Substitutions in a minibinder against a bacterial nitrogen fixation protein

The target was a nitrogen fixation protein from bacteria.

Target sequence: MKAIFRKNSNGTLEVYIPKKDVEALVLEEIEKEGVWGGTFKLSNGWVIKVAPFDIEPRFPITLEVKKVDQ

Starting binder sequence: QSPMARRRARQEMKRRVRRIAAEHSRAFEAQTRGMSPEEVEDVYDHIAWGAMGVVAEQGDTEQVLEAAVLEIIANL

Backbone model:
Amino acid sequence: MKAIFRKNSNGTLEVYIPKKDVEALVLEEIEKEGVWGGTFKLSNGWVIKVAPFDIEPRFPITLEVKKVDQ
Amino acid sequence: QSPMARRRARQEMKRRVRRIAAEHSRAFEAQTRGMSPEEVEDVYDHIAWGAMGVVAEQGDTEQVLEAAVLEIIANL
């Protein structure tokens, strides 16, 4: 499913997933896979996985994500 | 800001995004080719949400908005 990531004015990462009507803060990287990406915990309790990057991407960025069952 | 106020702000931005996407229809269609109407609606919501973040940071001018929308389209 497609998600868009942006940084807010505090530098905190936020994500929006229109298909699921999800708007959430990215709280932490559970498992880092490269410089940026891997497994993220969201403020709504979701865990999502994003393919890793060799450099932090420019925001906003649209990425394919998968919801991970925890 | 209330959930209804956030939804209204996003819907207003989505109208502006649709106008810009129509003005740059070749670029928009290249990224949305083969999508269902529901998937295209989700793309508009994506662009609107991302663009709101950019204009909040850089100022809500048509120049800033157009640049933000085109950048998001290019990276869909």

Every verdict on binding here is a prediction drawn from a modeled interface, with structures and outcomes alike computed rather than measured.

The first design carried G53R and was a far poorer predicted binder than the starting sequence, which served as the reference. Binder Gly53, in helix 3, had only grazed target Arg6, and the variant could not be placed confidently. A long, positive side chain may have both crowded and repelled that arginine.

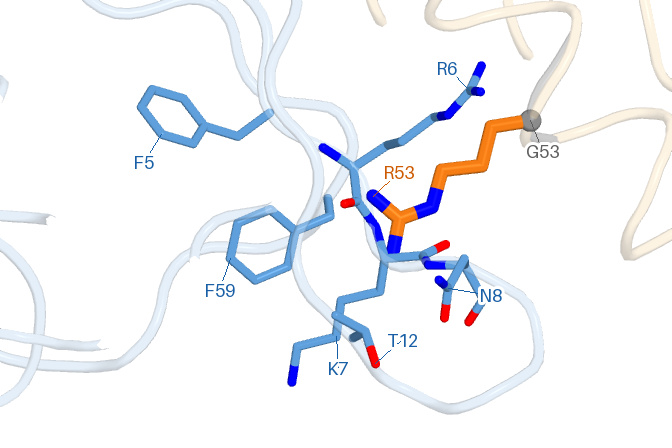
G53R laid onto the earlier pose near target Phe5, Arg6 and Asn8, with the old residue gray, the new one orange and the target's residues blue. Each close-up shows one of several predicted models, with close polar atoms joined by dashes; the text counts only contacts that most of the models share.

With R10A, predicted affinity decreased. Arg10, in binder helix 1, had made a hydrogen bond to target Tyr16 and a salt bridge with target Glu23. No reliable pose emerged, but an alanine methyl can supply neither interaction, so their loss was the likely cost.

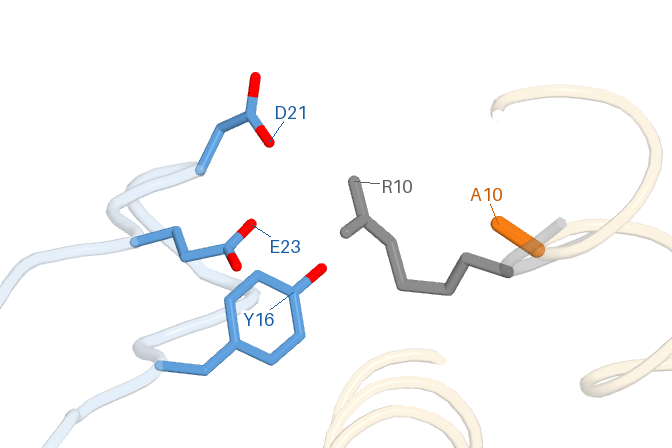
R10A laid onto the earlier pose, with target Tyr16, Asp21 and Glu23.

The combination G53Y/E71M/N75H was strongly disfavored by the calculation. It put a large ring where binder Gly53 had approached target Arg6. In helix 4, it removed the charge that paired Glu71 with target Arg58 and replaced Asn75, which had brushed target Thr62. The resulting pose was uncertain, and the blame could not be divided among the substitutions.

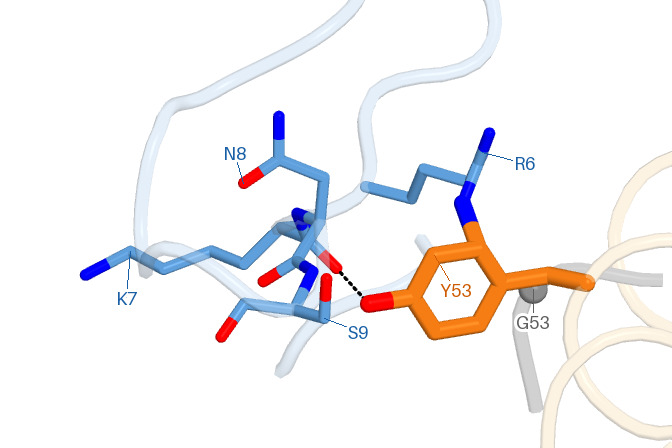
G53Y with target Arg6, Lys7, Asn8 and Ser9.

L76F produced a large increase in predicted affinity and became the reference. Leu76, in the loop at the binder's C terminus, had no lasting contact with the target, whereas Phe76 packed against target Lys2. A flat aromatic ring can lie along the hydrocarbon part of a lysine, which may have helped settle this end of the binder.

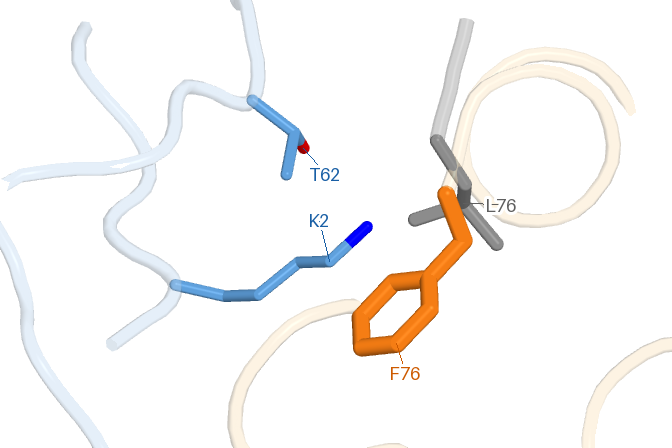
L76F with target Lys2 and Thr62.

R10E, made on the new reference, was predicted to destabilize the complex. In that reference, binder Arg10 lay against target Tyr16, hydrogen bonded to it and formed its salt bridge with target Asp21. Glu10 held no persistent contact. Together with the alanine result, this suggested that the acidic patch formed by target Asp21 and Glu23 was best met by a long, positive side chain.

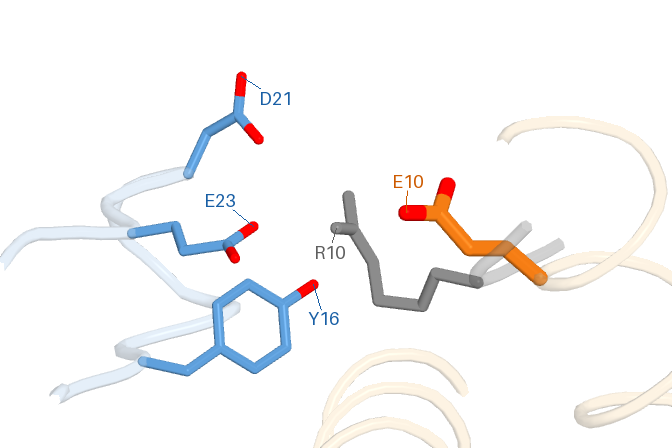
R10E with target Tyr16, Asp21 and Glu23.

The G50Y design was a much poorer predicted binder. Gly50, in binder helix 3, had made only glancing contact with target Ile4 and Pro60, and the tyrosine variant had no dependable pose. A glycine facing hydrophobic residues can look like a hole to fill, but here its small size may have been what let the helix come close.

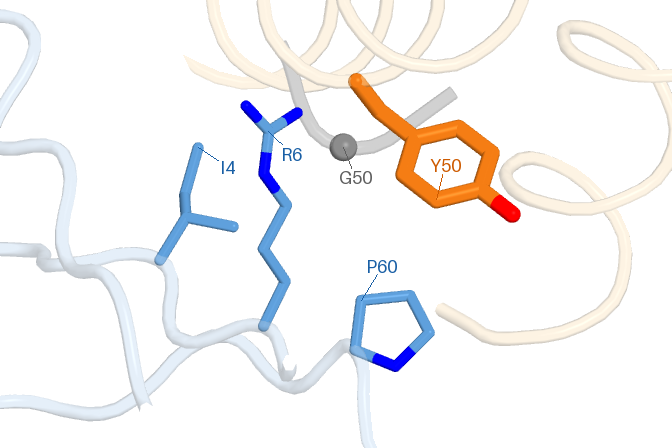
G50Y with target Ile4, Arg6 and Pro60.

W49R decreased predicted affinity sharply. Trp49, in binder helix 3, had spread over the target's strands, touching Ile4, Arg6, Glu14, Val15, Tyr16 and Glu23. It also hydrogen bonded to target Glu23 and, through its backbone, to target Arg6. The variant could not be positioned with confidence. Arginine can donate hydrogen bonds, but it presumably could not replace the broad, rigid face of the indole.

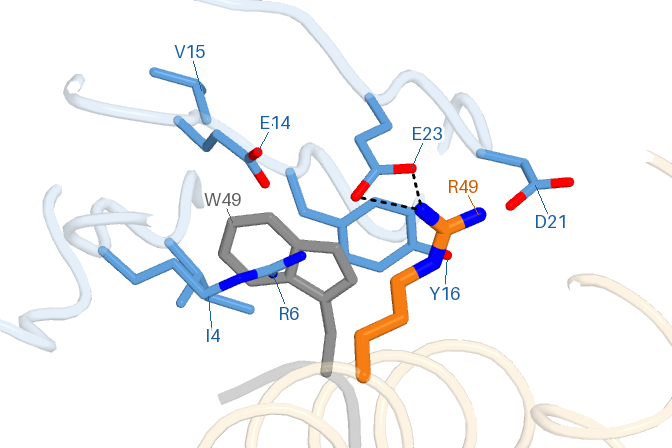
W49R with target Ile4, Arg6, Glu14, Val15, Tyr16, Asp21 and Glu23.

D45H was heavily disfavored by the calculation. Asp45, in binder helix 3, had rested against target Tyr16 and Pro18, and His45 rested against the same residues. The contacts therefore did not explain the drop, although the lost negative charge or the bulkier ring could have mattered.

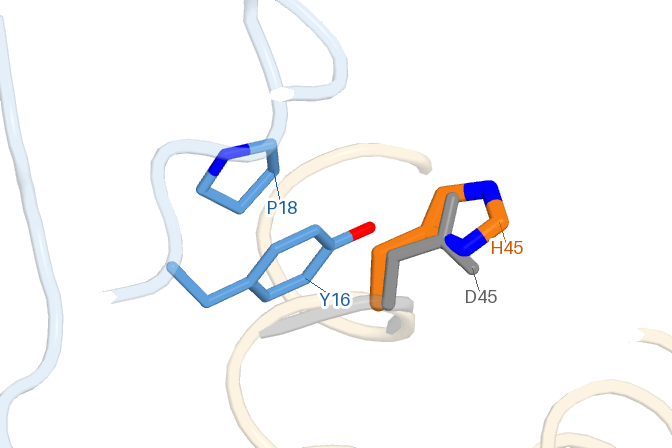
D45H with target Tyr16 and Pro18.

D42E was predicted to destabilize the complex considerably. Asp42, earlier in the same helix, had touched target Pro18 in the reference, and the longer Glu42 reached both Pro18 and target Lys19. Nothing in those contacts accounted for the result. Keeping the charge and touching more of the target did not ensure a better prediction.

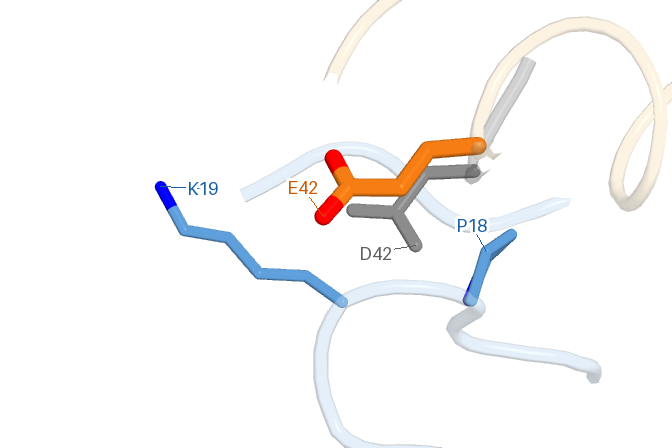
D42E with target Pro18 and Lys19.

For D45W/G50L/N75L, predicted affinity decreased steeply. Binder Trp45 stayed against target Tyr16 and Pro18, Leu50 packed against target Ile4 and Pro60, and Leu75 gave up the asparagine's faint contact with target Thr62. Elsewhere, binder Arg10 lost its hydrogen bond to target Tyr16, while binder His46 and Val54 came away from target Pro18 and Pro60, respectively. Added bulk on helix 3 may have propped the surfaces apart, trading existing contacts for local packing, though no single substitution was isolated.

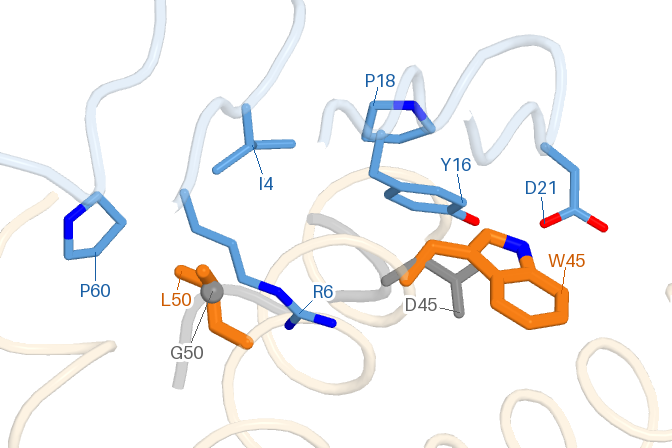
D45W and G50L with target Ile4, Tyr16, Pro18, Pro60 and their neighbors.

W49Y gave a far poorer predicted binder. Tyr49 kept the backbone hydrogen bond to target Arg6 and still covered target Ile4, Arg6, Tyr16 and Glu23, with new hydrogen bonds to Arg6 and Glu14. However, it no longer packed against target Glu14 and Val15 or hydrogen bonded to Glu23, and binder His46 lost its hydrogen bond to target Thr62. The site apparently needed the size and shape of tryptophan, for which a smaller ring with new polar contacts did not compensate.

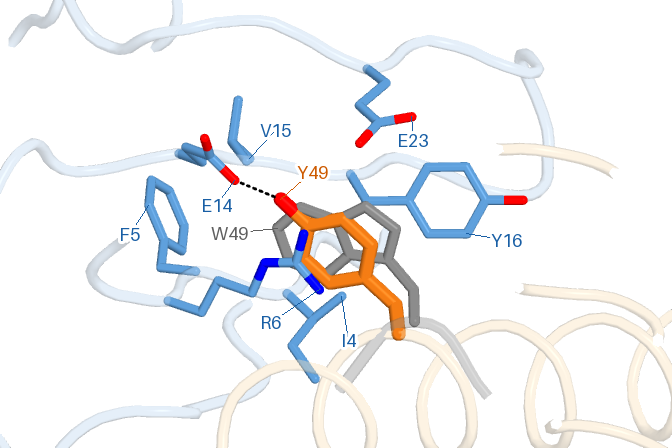
W49Y with target Ile4, Arg6, Glu14, Val15, Tyr16 and Glu23.

H46W was predicted to destabilize the complex greatly. His46, in binder helix 3, had nestled among target Ala3, Ile4, Pro18 and Thr62 and hydrogen bonded to the threonine. No trustworthy pose was found for the variant. Tryptophan was probably too large for a site where histidine supplied both packing and a polar partner.

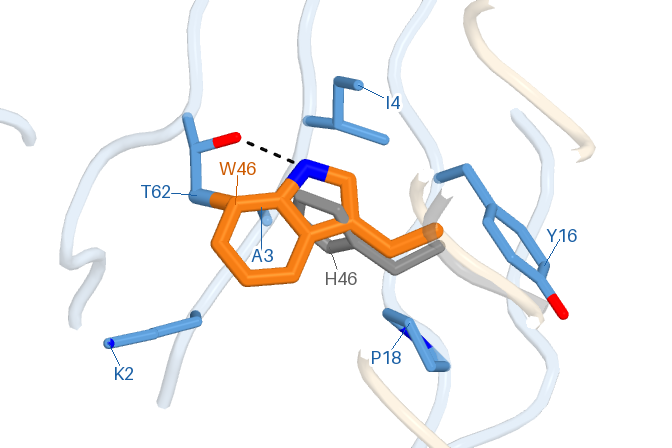
H46W with target Ala3, Ile4, Pro18, Thr62 and their neighbors.

The W49H/G50N/F76I design was strongly disfavored by the calculation. It shrank the binder ring lying across the target's strands, added a polar side chain opposite target Ile4 and Pro60, and removed the aromatic contact with target Lys2. Its placement on the target was unresolved. The earlier single substitutions made positions 49 and 50 plausible culprits, but their effects were not separated here.

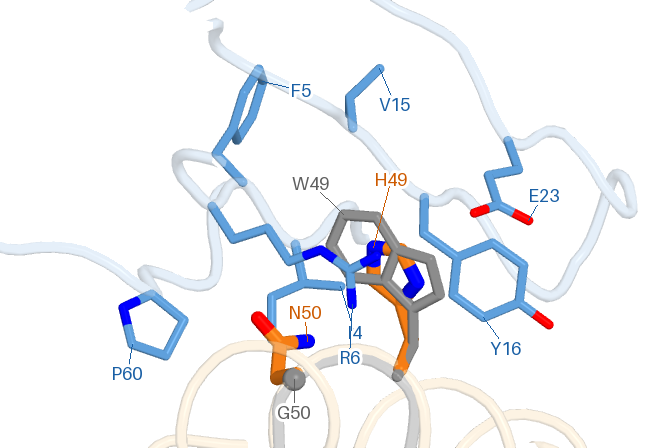
W49H and G50N laid onto the earlier pose, with target Ile4, Arg6, Tyr16, Glu23 and Pro60.

With G50I/M52Q/N75Q came a large decrease in predicted affinity. All the replaced binder residues had touched the target only lightly: Gly50 at target Ile4 and Pro60, Met52 at target Arg6, and Asn75 at target Thr62. There was no reliable pose to inspect. Crowding by the branched isoleucine would fit the other results at position 50, although the glutamines could also have contributed.

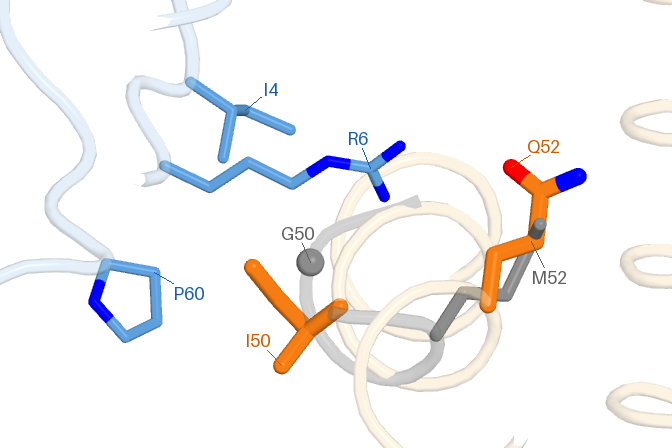
G50I and M52Q with target Ile4, Arg6 and Pro60.

M52L yielded a better predicted binder and was carried forward alongside Phe76 in the reference. Met52, in helix 3, had just skimmed target Arg6, and Leu52 did the same, so the contacts offered no explanation. Leucine suits helices and is less flexible than methionine, and it may have steadied the binder itself.

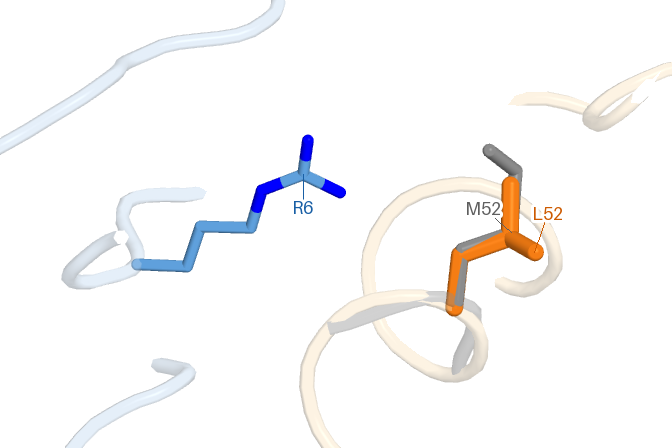
M52L with target Arg6.

D45L/G50Y/F76Y was predicted to destabilize the complex markedly relative to that reference. Binder Asp45 had packed against target Tyr16, whereas Leu45 only grazed target Tyr16 and Pro18. Tyr50 leaned on target Pro60, but binder Val54 lost its own contact with that proline, and Tyr76 hardly reached target Lys2. Binder Arg10 gained salt bridges with target Asp21 and Glu23, which did not rescue the design. As in the Leu50 design, a larger residue at position 50 seemed to take Pro60 away from Val54.

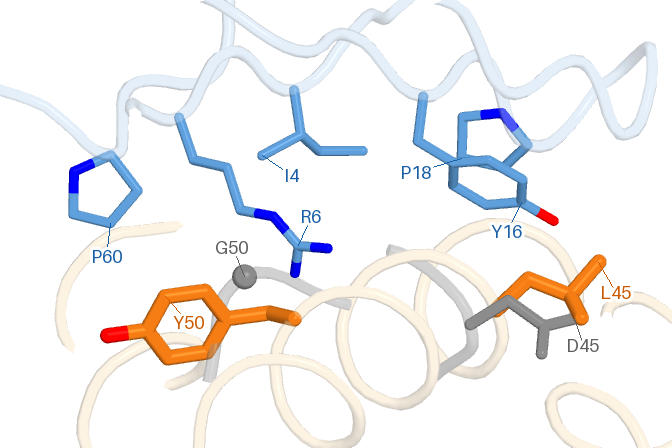
G50Y and D45L with target Ile4, Arg6, Tyr16, Pro18 and Pro60.

S25A/E66R/F76L increased predicted affinity and became the reference. Neither position 25 in helix 2 nor position 66 in helix 4 had a steady target contact before or after, and returning to Leu76 gave up the packing against target Lys2. The interface shifted elsewhere: binder Asp42 formed a salt bridge with Lys2, and binder Arg10 formed salt bridges with target Asp21 and Glu23. Meanwhile, binder Asp42, Asp45 and His46 lost packing against target Pro18, Tyr16 and Ala3, respectively. Alanine may have firmed up its helix, and the charge reversal may have altered the electrostatics, but no substitution could be credited alone. Phe76, helpful earlier, was evidently not required in this background.

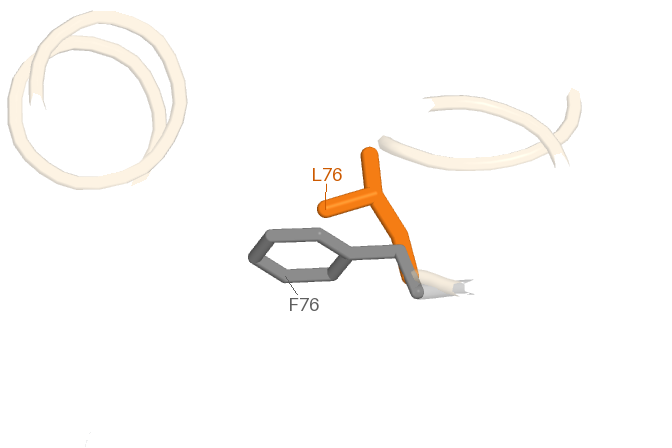
F76L with the old binder laid onto the new pose and no target residue near enough to draw.

That design was the best overall and a far better predicted binder than the start, with a confidently modeled interface. Because position 76 had returned to leucine, its net substitutions were S25A/M52L/E66R.

Final binder sequence: QSPMARRRARQEMKRRVRRIAAEHARAFEAQTRGMSPEEVEDVYDHIAWGALGVVAEQGDTEQVLRAAVLEIIANL

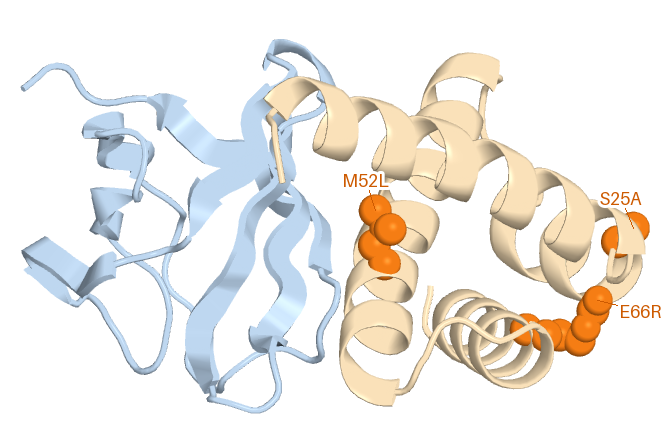
The whole final complex, with the target pale blue, the binder pale orange and the side chains that differ from the start as orange spheres.

Overall, the predictions favored a binder that laid helix 3 closely across the target's strands. They called for tryptophan at binder position 49, over target Ile4, Arg6 and Glu14 to Tyr16, and a compact histidine at 46, hydrogen bonded to target Thr62. They also preferred arginine at 10, facing target Tyr16, Asp21 and Glu23, and short aspartates at 42 and 45. The final model added support from binder Arg7 at target Asp21, binder Glu57 at target Asn8 and Ser9, binder Ile72 at target Pro60 and binder Asn75 at target Arg58, though none of these was tested alone.

The calculation disfavored removing the positive charge at binder position 10, replacing Trp49, enlarging residues 42, 45 or 46, and every design that filled in Gly50 or Gly53. Its gains came from the margins: leucine at 52, phenylalanine at 76 in one background, and a combined change at positions that ended up out of contact with the target. The predictions favored keeping the central residues intact and making adjustments around them.